Interviewer: The target is alkyl hydroperoxide reductase from Bacteroidota, with this sequence: MRTIKILLALAFFISNIDLNAQSLKIGDKAPELAYNSPKEEVLKLSSLKGKYVIIDFWASWCGPCRRENPNLVKTYNKFKKQKFENGSGLEVYSVSLDRKFSSWLKAMTDDKLFWEYHVSDLKGWQSDGASIYGVRSIPQTFVIDGEGIIVAKNLKGEELNAFLNSKIAK

The starting minibinder is: SDLDREIRFLIEMMLVYARRYRANNQAKKKDKDEEEEEEDEEDDEDDEEDFKDILKIMKKRLKELLEEKSQ

A model of the two together, with the target as the first chain:
């Protein structure tokens, strides 16, 4: 009797996880990401607790991603040391949907994506991170606060800057 | 400084890429000893021209940053 209840609870939990991963909303806690950097070191999203984080899903082969990267660089440089109401500092956590290591590094260099948190499992659209976040097209971005709560989705350019300005600590 | 961080990033990525390129060459050398090469899926593998092109881009960018720092 208790074994059946435990199995049903696990099935319910698994079903809820799948649904939540497909429809992440503002106010949700950002799911963990833990993937290799180019240095083959695992970089965890949770290690950035305390900072605002832009989670950016992109790839070297994604034209719209490449065109947006200069704006992301400007935003990073503008806000990286900024104090916010619910976090201090800004980091970018870049998840690449590249399959080829050389294409990934070349694009990072060409687009001047010179921040520490770059990860990929090099599985293209089979990326575990993209699956967990329900990402089915790129570019896609999420902004999380210092507590790891999703506070914005798919903002870019001046809209992203205006949002971040509105969160500056007073 | 931001400039020092960018210089460090490029140097580290050049070292990472060089190590990965050497590891791939060792794997290809081992496979050669065993069997004939398969020709499929070459588009997804790094090759010598990709390595040269990427290093050239990184060296050019590094040179630009070092010149900027010296001003």
């Amino acid at each position: 009797m208790r074994t059946i209840k435990i199995l049903l609870a696990l099935a319910f939990f698994i079903s809820n996880i799948d649904l939540n991963a497909q429809s992440l909303k503002i106010g949700d806690k950002a799911p963990e990401l833990a993937y290799n950097s180019p240095k083959e070191e695992v970089l965890k999203l949770s290690s950035l607790k305390g900072k605002y984080v832009i989670i950016d899903f992109w790839a070297s082969w994604c034209g719209p991603c490449r065109r947006e990267n200069p704006n992301l660089v400007k935003t990073y440089n503008k806000f990286k040391k900024q104090k916010f109401e619910n976090g201090s500092g800004l980091e970018v956590y870049s998840v690449s949907l590249d399959r080829k290591f050389s294409s990934w590094l070349k694009a990072m260099t060409d687009d001047k994506l010179f921040w520490e948190y770059h990860v990929s499992d090099l599985k293209g659209w089979q990326s575990d991170g993209a699956s967990i976040y329900g990402v089915r097209s790129i570019p896609q971005t999420f902004v999380i606060d210092g507590e790891g709560i999703i506070v914005a989705k798919n903002l870019k350019g001046e809209e992203l800057n205006a949002f971040l300005n509105s969160k500056i600590a007073k | 400084s931001d400039l020092d961080r960018e210089i460090r990033f490029l140097i580290e990525m050049m070292l990472v890429y060089a190590r990965r390129y050497r590891a791939n060459n060792q794997a290809k050398k081992k496979d050669k000893d065993e069997e004939e090469e398969e020709e499929d899926e070459e588009d997804d593998e790094d090759d010598e021209e990709d390595f040269k092109d990427i290093l050239k881009i990184m060296k050019k960018r590094l040179k630009e940053l070092l010149e900027e720092k010296s001003q």

Designer: All the structures and outcomes discussed here are computed predictions, unconfirmed by measurement.

Interviewer: Does D2P make this binder a better binder?

Designer: No, it is predicted to be about the same. The binder's Asp2, at the start of helix 1, forms a salt bridge with the target's Lys80, while proline makes no lasting contact. That bridge seems dispensable, and the starting sequence remains the working design.

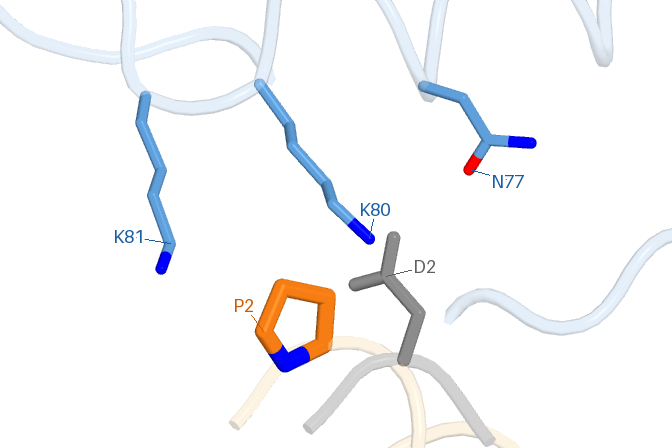
D2P is shown with target Asn77, Lys80 and Lys81, with the old side chain gray, the new one orange and target residues blue. In every panel, a dashed line is a polar contact in that particular model; only those that persist from model to model count as bonds in the text.

Interviewer: Is binding to the target enhanced by R20M?

Designer: No, modelled binding is diminished, so Arg20 stays. This helix 1 arginine rests against the target's Phe101, and with methionine the binder has no reliable placement. Arginine's flat, polar end may suit a partly exposed aromatic ring better than methionine's flexible, oily tip.

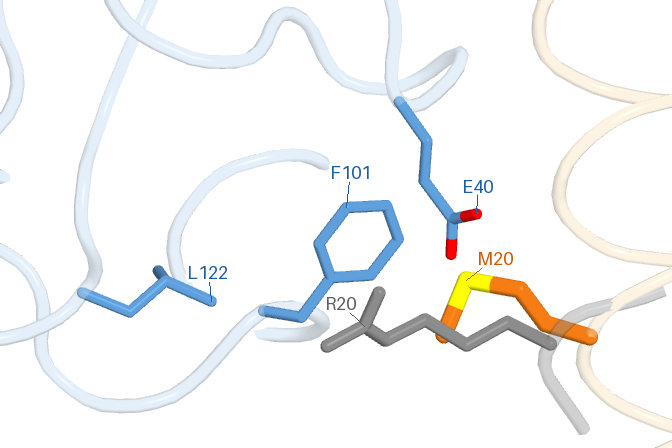
R20M is shown with target Glu40, Phe101 and Leu122.

Interviewer: What would you expect A23R+E45A to do to the strength of binding?

Designer: It is predicted to strengthen it, and this becomes the working design. Ala23 in helix 1 has no stable partner, whereas arginine reaches the target's Glu40 to form a salt bridge. In helix 2, Glu45 only grazes the target's Lys100, and alanine gives that up. The new bridge is a plausible cause, but neither substitution is tested alone.

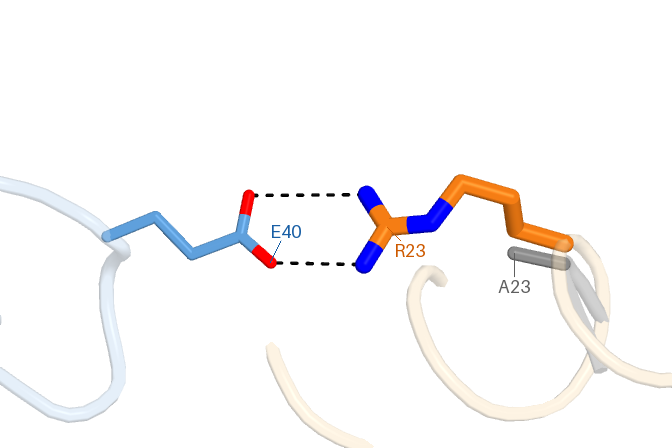
A23R is shown with target Glu40.

Interviewer: Would F9Y be expected to bind less well than the working design?

Designer: Yes, weaker binding is predicted, so it is dropped. Phe9 in helix 1 lies against the target's Met108, Phe114, Trp115 and Glu116. Tyrosine keeps only Phe114, which the binder's Leu10 now also touches. The added hydroxyl may fit poorly in this largely hydrophobic patch, displacing the ring.

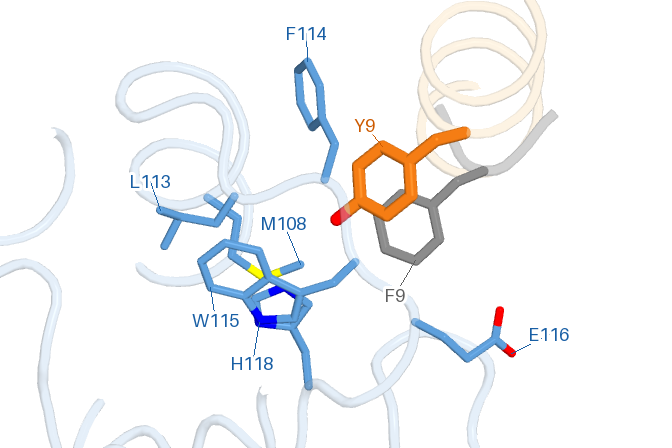
F9Y is shown with target Met108, Phe114, Trp115 and Glu116.

Interviewer: What verdict would you give D2W?

Designer: Unfavourable; predicted binding goes down, and Asp2 stays. In the working design it forms salt bridges with the target's Lys80 and Lys81, which tryptophan merely leans on. Binder Val16 gains target Pro38, but binder Phe9 loses target Met108. Since proline is tolerated here in the earlier round, bulk seems a likelier problem than lost charge.

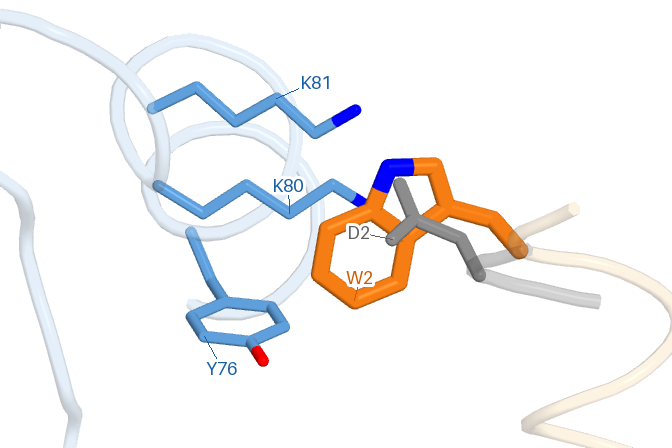
D2W is shown with target Tyr76, Lys80 and Lys81.

Interviewer: Where does M13D land relative to the working design?

Designer: Far below it in the predictions, so it is discarded. Met13 in helix 1 nestles against the target's Pro38 and Lys39; with aspartate, no convincing bound arrangement emerges. A short, charged side chain probably cannot replace that nonpolar contact and is costly to strip of water, even near a lysine.

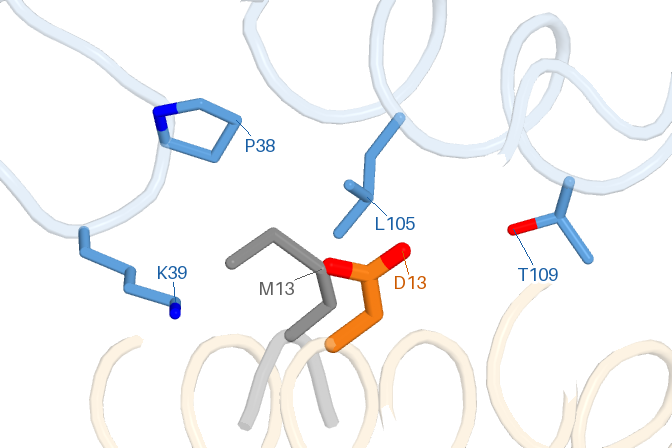
M13D is shown with target Pro38, Lys39, Leu105 and Thr109.

Interviewer: Does Y17N make this a better binder?

Designer: Yes, it is predicted to, and it is carried forward. Tyr17 in helix 1 contacts the target's Phe101, Ser102 and Leu105, while asparagine just brushes Leu105. Elsewhere, binder Val16 gains target Pro38, and binder Asp44 gains a salt bridge with target Arg99. Removing the large ring may let its neighbours settle more comfortably.

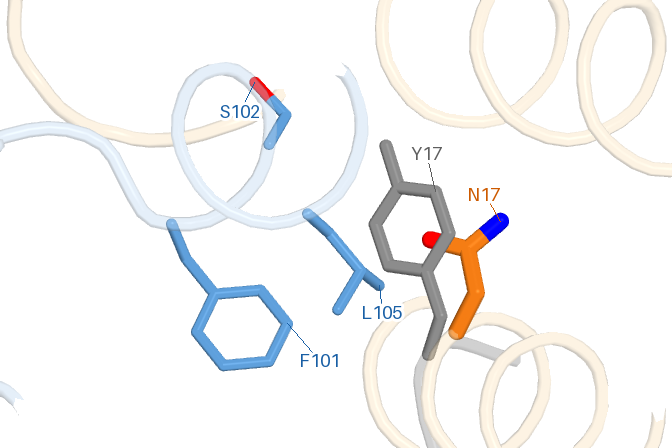
Y17N is shown with target Phe101, Ser102 and Leu105.

Interviewer: Is binding enhanced by V16M?

Designer: No, computed binding is greatly diminished, so valine stays. Val16 in helix 1 touches the target's Pro38, Lys39 and Phe101, and methionine loses Phe101. Binder Asp46 picks up that ring, while binder Asp50 slips off target Ser102. The site may need a compact side chain, with a longer one shifting both helices.

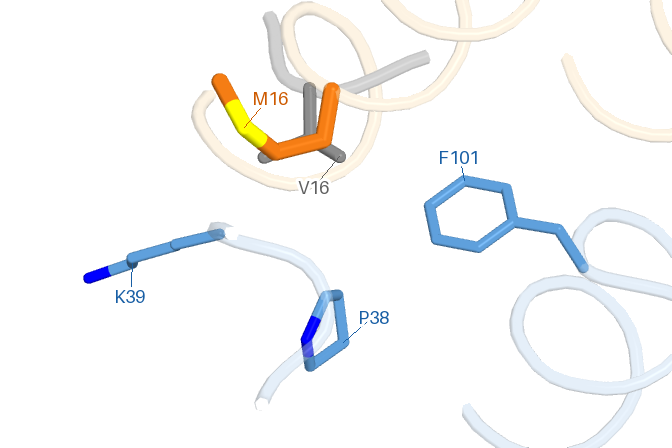
V16M is shown with target Pro38, Lys39 and Phe101.

Interviewer: What would you expect D44A to do to binding, if anything?

Designer: Probably nothing, going by the predictions, and the working design is unchanged. Asp44 in helix 2 forms a salt bridge with the target's Arg99, whereas alanine only skims Arg99 and Lys100. Exposed charge pairs often contribute little because water competes for both partners, which may apply here.

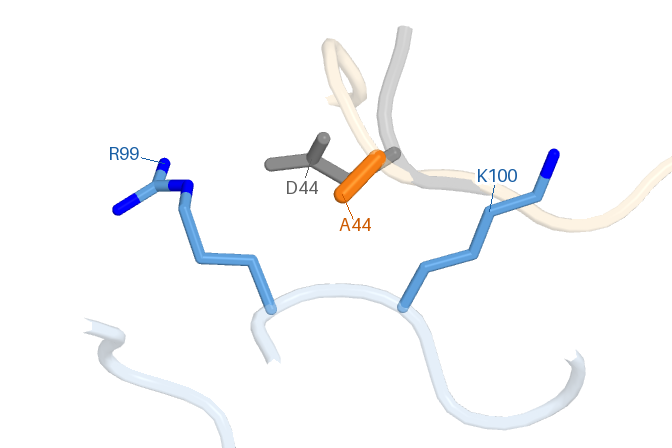
D44A is shown with target Arg99 and Lys100.

Interviewer: Would E12D be expected to bind less well than the working design?

Designer: No, comparable binding is predicted, and Glu12 stays. At this helix 1 position, either acid touches the target's Lys39 and forms a salt bridge with it. The flexible lysine can presumably accommodate the shorter reach.

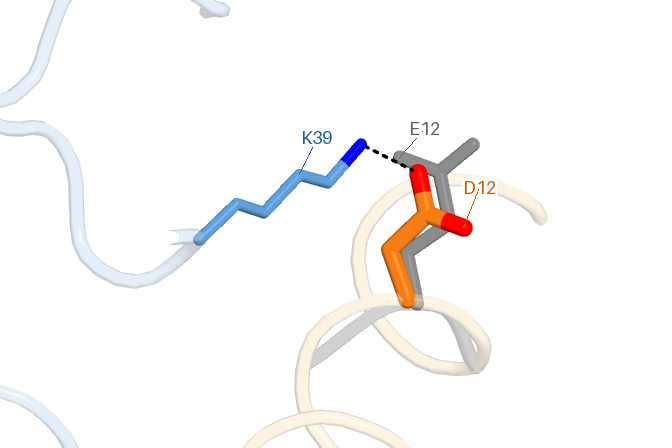
E12D is shown with target Lys39.

Interviewer: What is your verdict on D2F+E6L+D50L?

Designer: Strongly unfavourable; predicted binding falls sharply, and none is kept. In helix 1, Asp2 pairs with target Lys80 and Glu6 rests on target Phe114. In helix 2, Asp50 pairs with target Lys100 and touches Ser102. With all three hydrophobic, the binder's placement becomes uncertain. Removing several acids facing a lysine-rich surface may be too much, but no single substitution can be blamed.

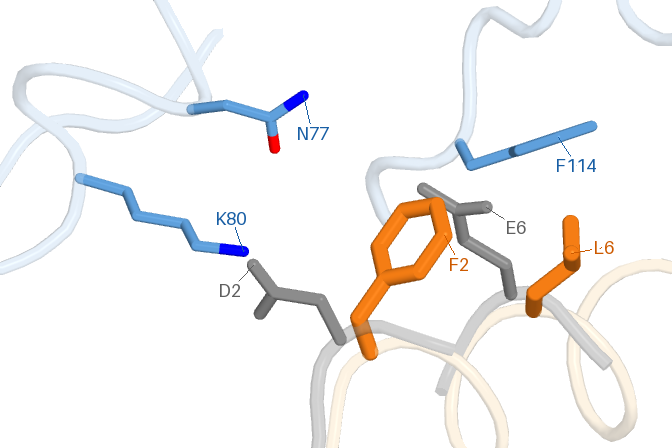
E6L and D2F are shown with target Asn77, Lys80 and Phe114.

Interviewer: Where does F9W land relative to the working design?

Designer: Above it, by prediction, so it is adopted. Like phenylalanine, tryptophan contacts the target's Met108 and Phe114, but it trades His118 for Trp115 and hydrogen bonds to that residue's backbone. Binder Leu10 and Asn17 settle against target Phe114 and Leu105 respectively, and binder Asp50 gains a hydrogen bond to target Ser102. The indole offers a broad nonpolar face and, it seems, a better placed donor than tyrosine's hydroxyl.

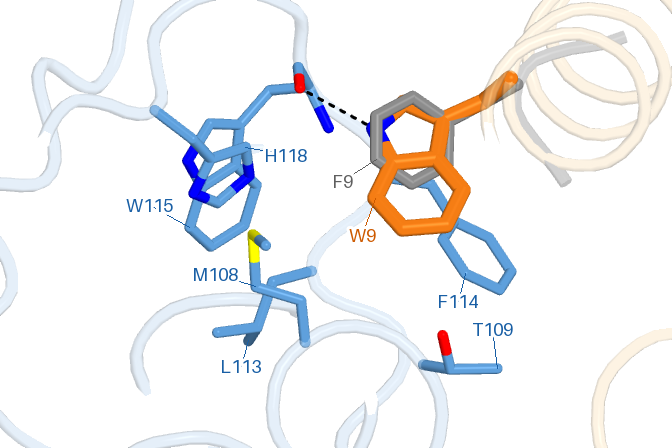
F9W is shown with target Met108, Phe114, Trp115 and His118.

Interviewer: Does R20H make this a better binder?

Designer: No, it is modelled as no different, and Arg20 stays. Histidine keeps the contact with target Phe101 but loses the salt bridge that arginine now makes with target Glu40. Binder Asp46 also lets go of target Ser102. Together with the methionine round, this suggests that a flat, polar group against the ring matters more than the bridge, though the two backgrounds differ.

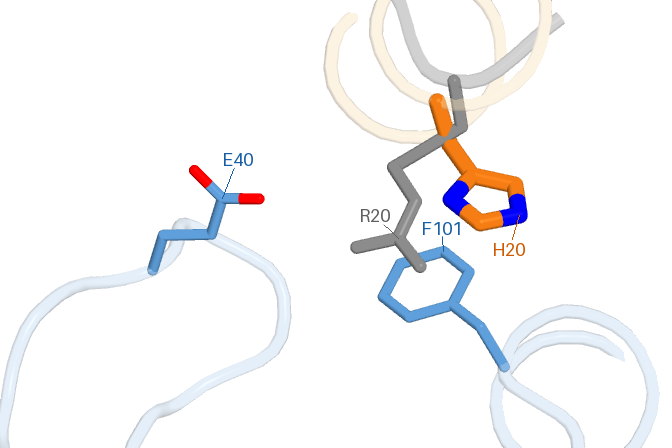
R20H is shown with target Glu40 and Phe101.

Interviewer: Is binding enhanced by F51Y?

Designer: No, predicted binding is essentially unaltered, so the working design stands. Neither ring at this helix 2 position holds a lasting contact with the target. Binder Trp9 loses its packing against target Trp115, at no evident cost.

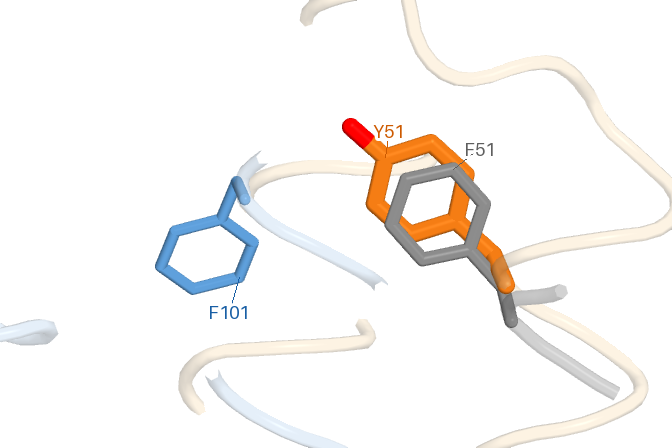
F51Y is shown with target Phe101.

Interviewer: What would you expect E6K+F51Y+D53A to do to binding?

Designer: It is predicted to strengthen it, and all three are carried forward. Binder Lys6 lies against target Phe114 as glutamate does, Tyr51 has no stable partner, and Ala53 in helix 2 gives up aspartate's glancing contact with target Lys106. Binder Asp46 also loses its hydrogen bonds to target Ser102. These contacts do not explain the gain. F51Y alone is neutral, but the other two are never separated.

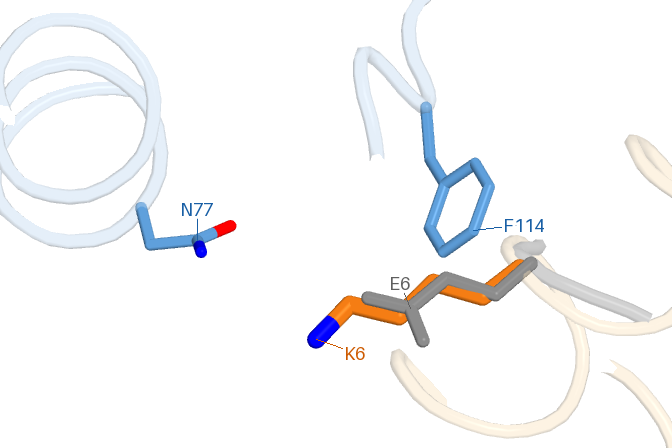
E6K is shown with target Asn77 and Phe114.

Interviewer: Which design is best overall?

Designer: The one carrying E6K+F9W+Y17N+A23R+E45A+F51Y+D53A. It is predicted to bind far better than the start, with a confidently modelled interface. Its sequence is: SDLDRKIRWLIEMMLVNARRYRRNNQAKKKDKDEEEEEEDEEDDADDEEDYKAILKIMKKRLKELLEEKSQ

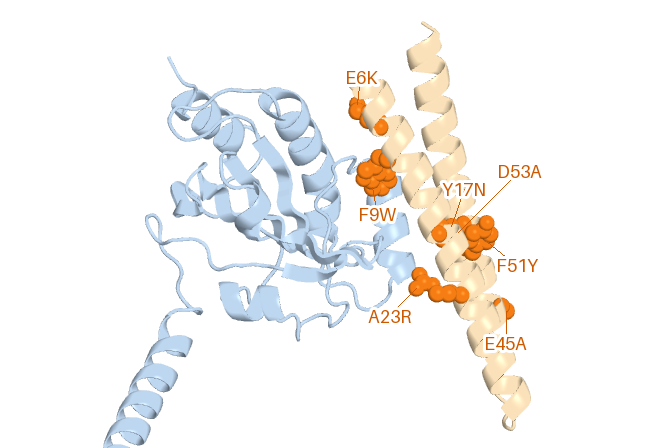
The final complex is shown with the target pale blue, the binder pale orange and side chains that differ from the start as orange spheres.

Interviewer: What does this target want from a binder?

Designer: The predictions favor a well-fitted hydrophobic stripe on helix 1. That means tryptophan at position 9 against target Met108, Phe114 and Trp115, methionine at 13 against target Pro38, Lys39 and Leu105, and compact valine at 16 reaching target Phe101. Position 17 does better with small asparagine than with tyrosine, and position 20 takes arginine or histidine. In helix 2, Ile54, Ile57 and Met58 cover the target's helix around Leu105 and Thr109, though they are untested.

Around that core, the favored design sets Arg23 against target Glu40, and acids at 2, 12 and 50 against target Lys80, Lys39 and Lys100. Some individual salt bridges appear expendable. The predictions argue against tyrosine at 9, aspartate at 13, methionine at 16 or 20, tryptophan at 2, and making positions 2, 6 and 50 hydrophobic together.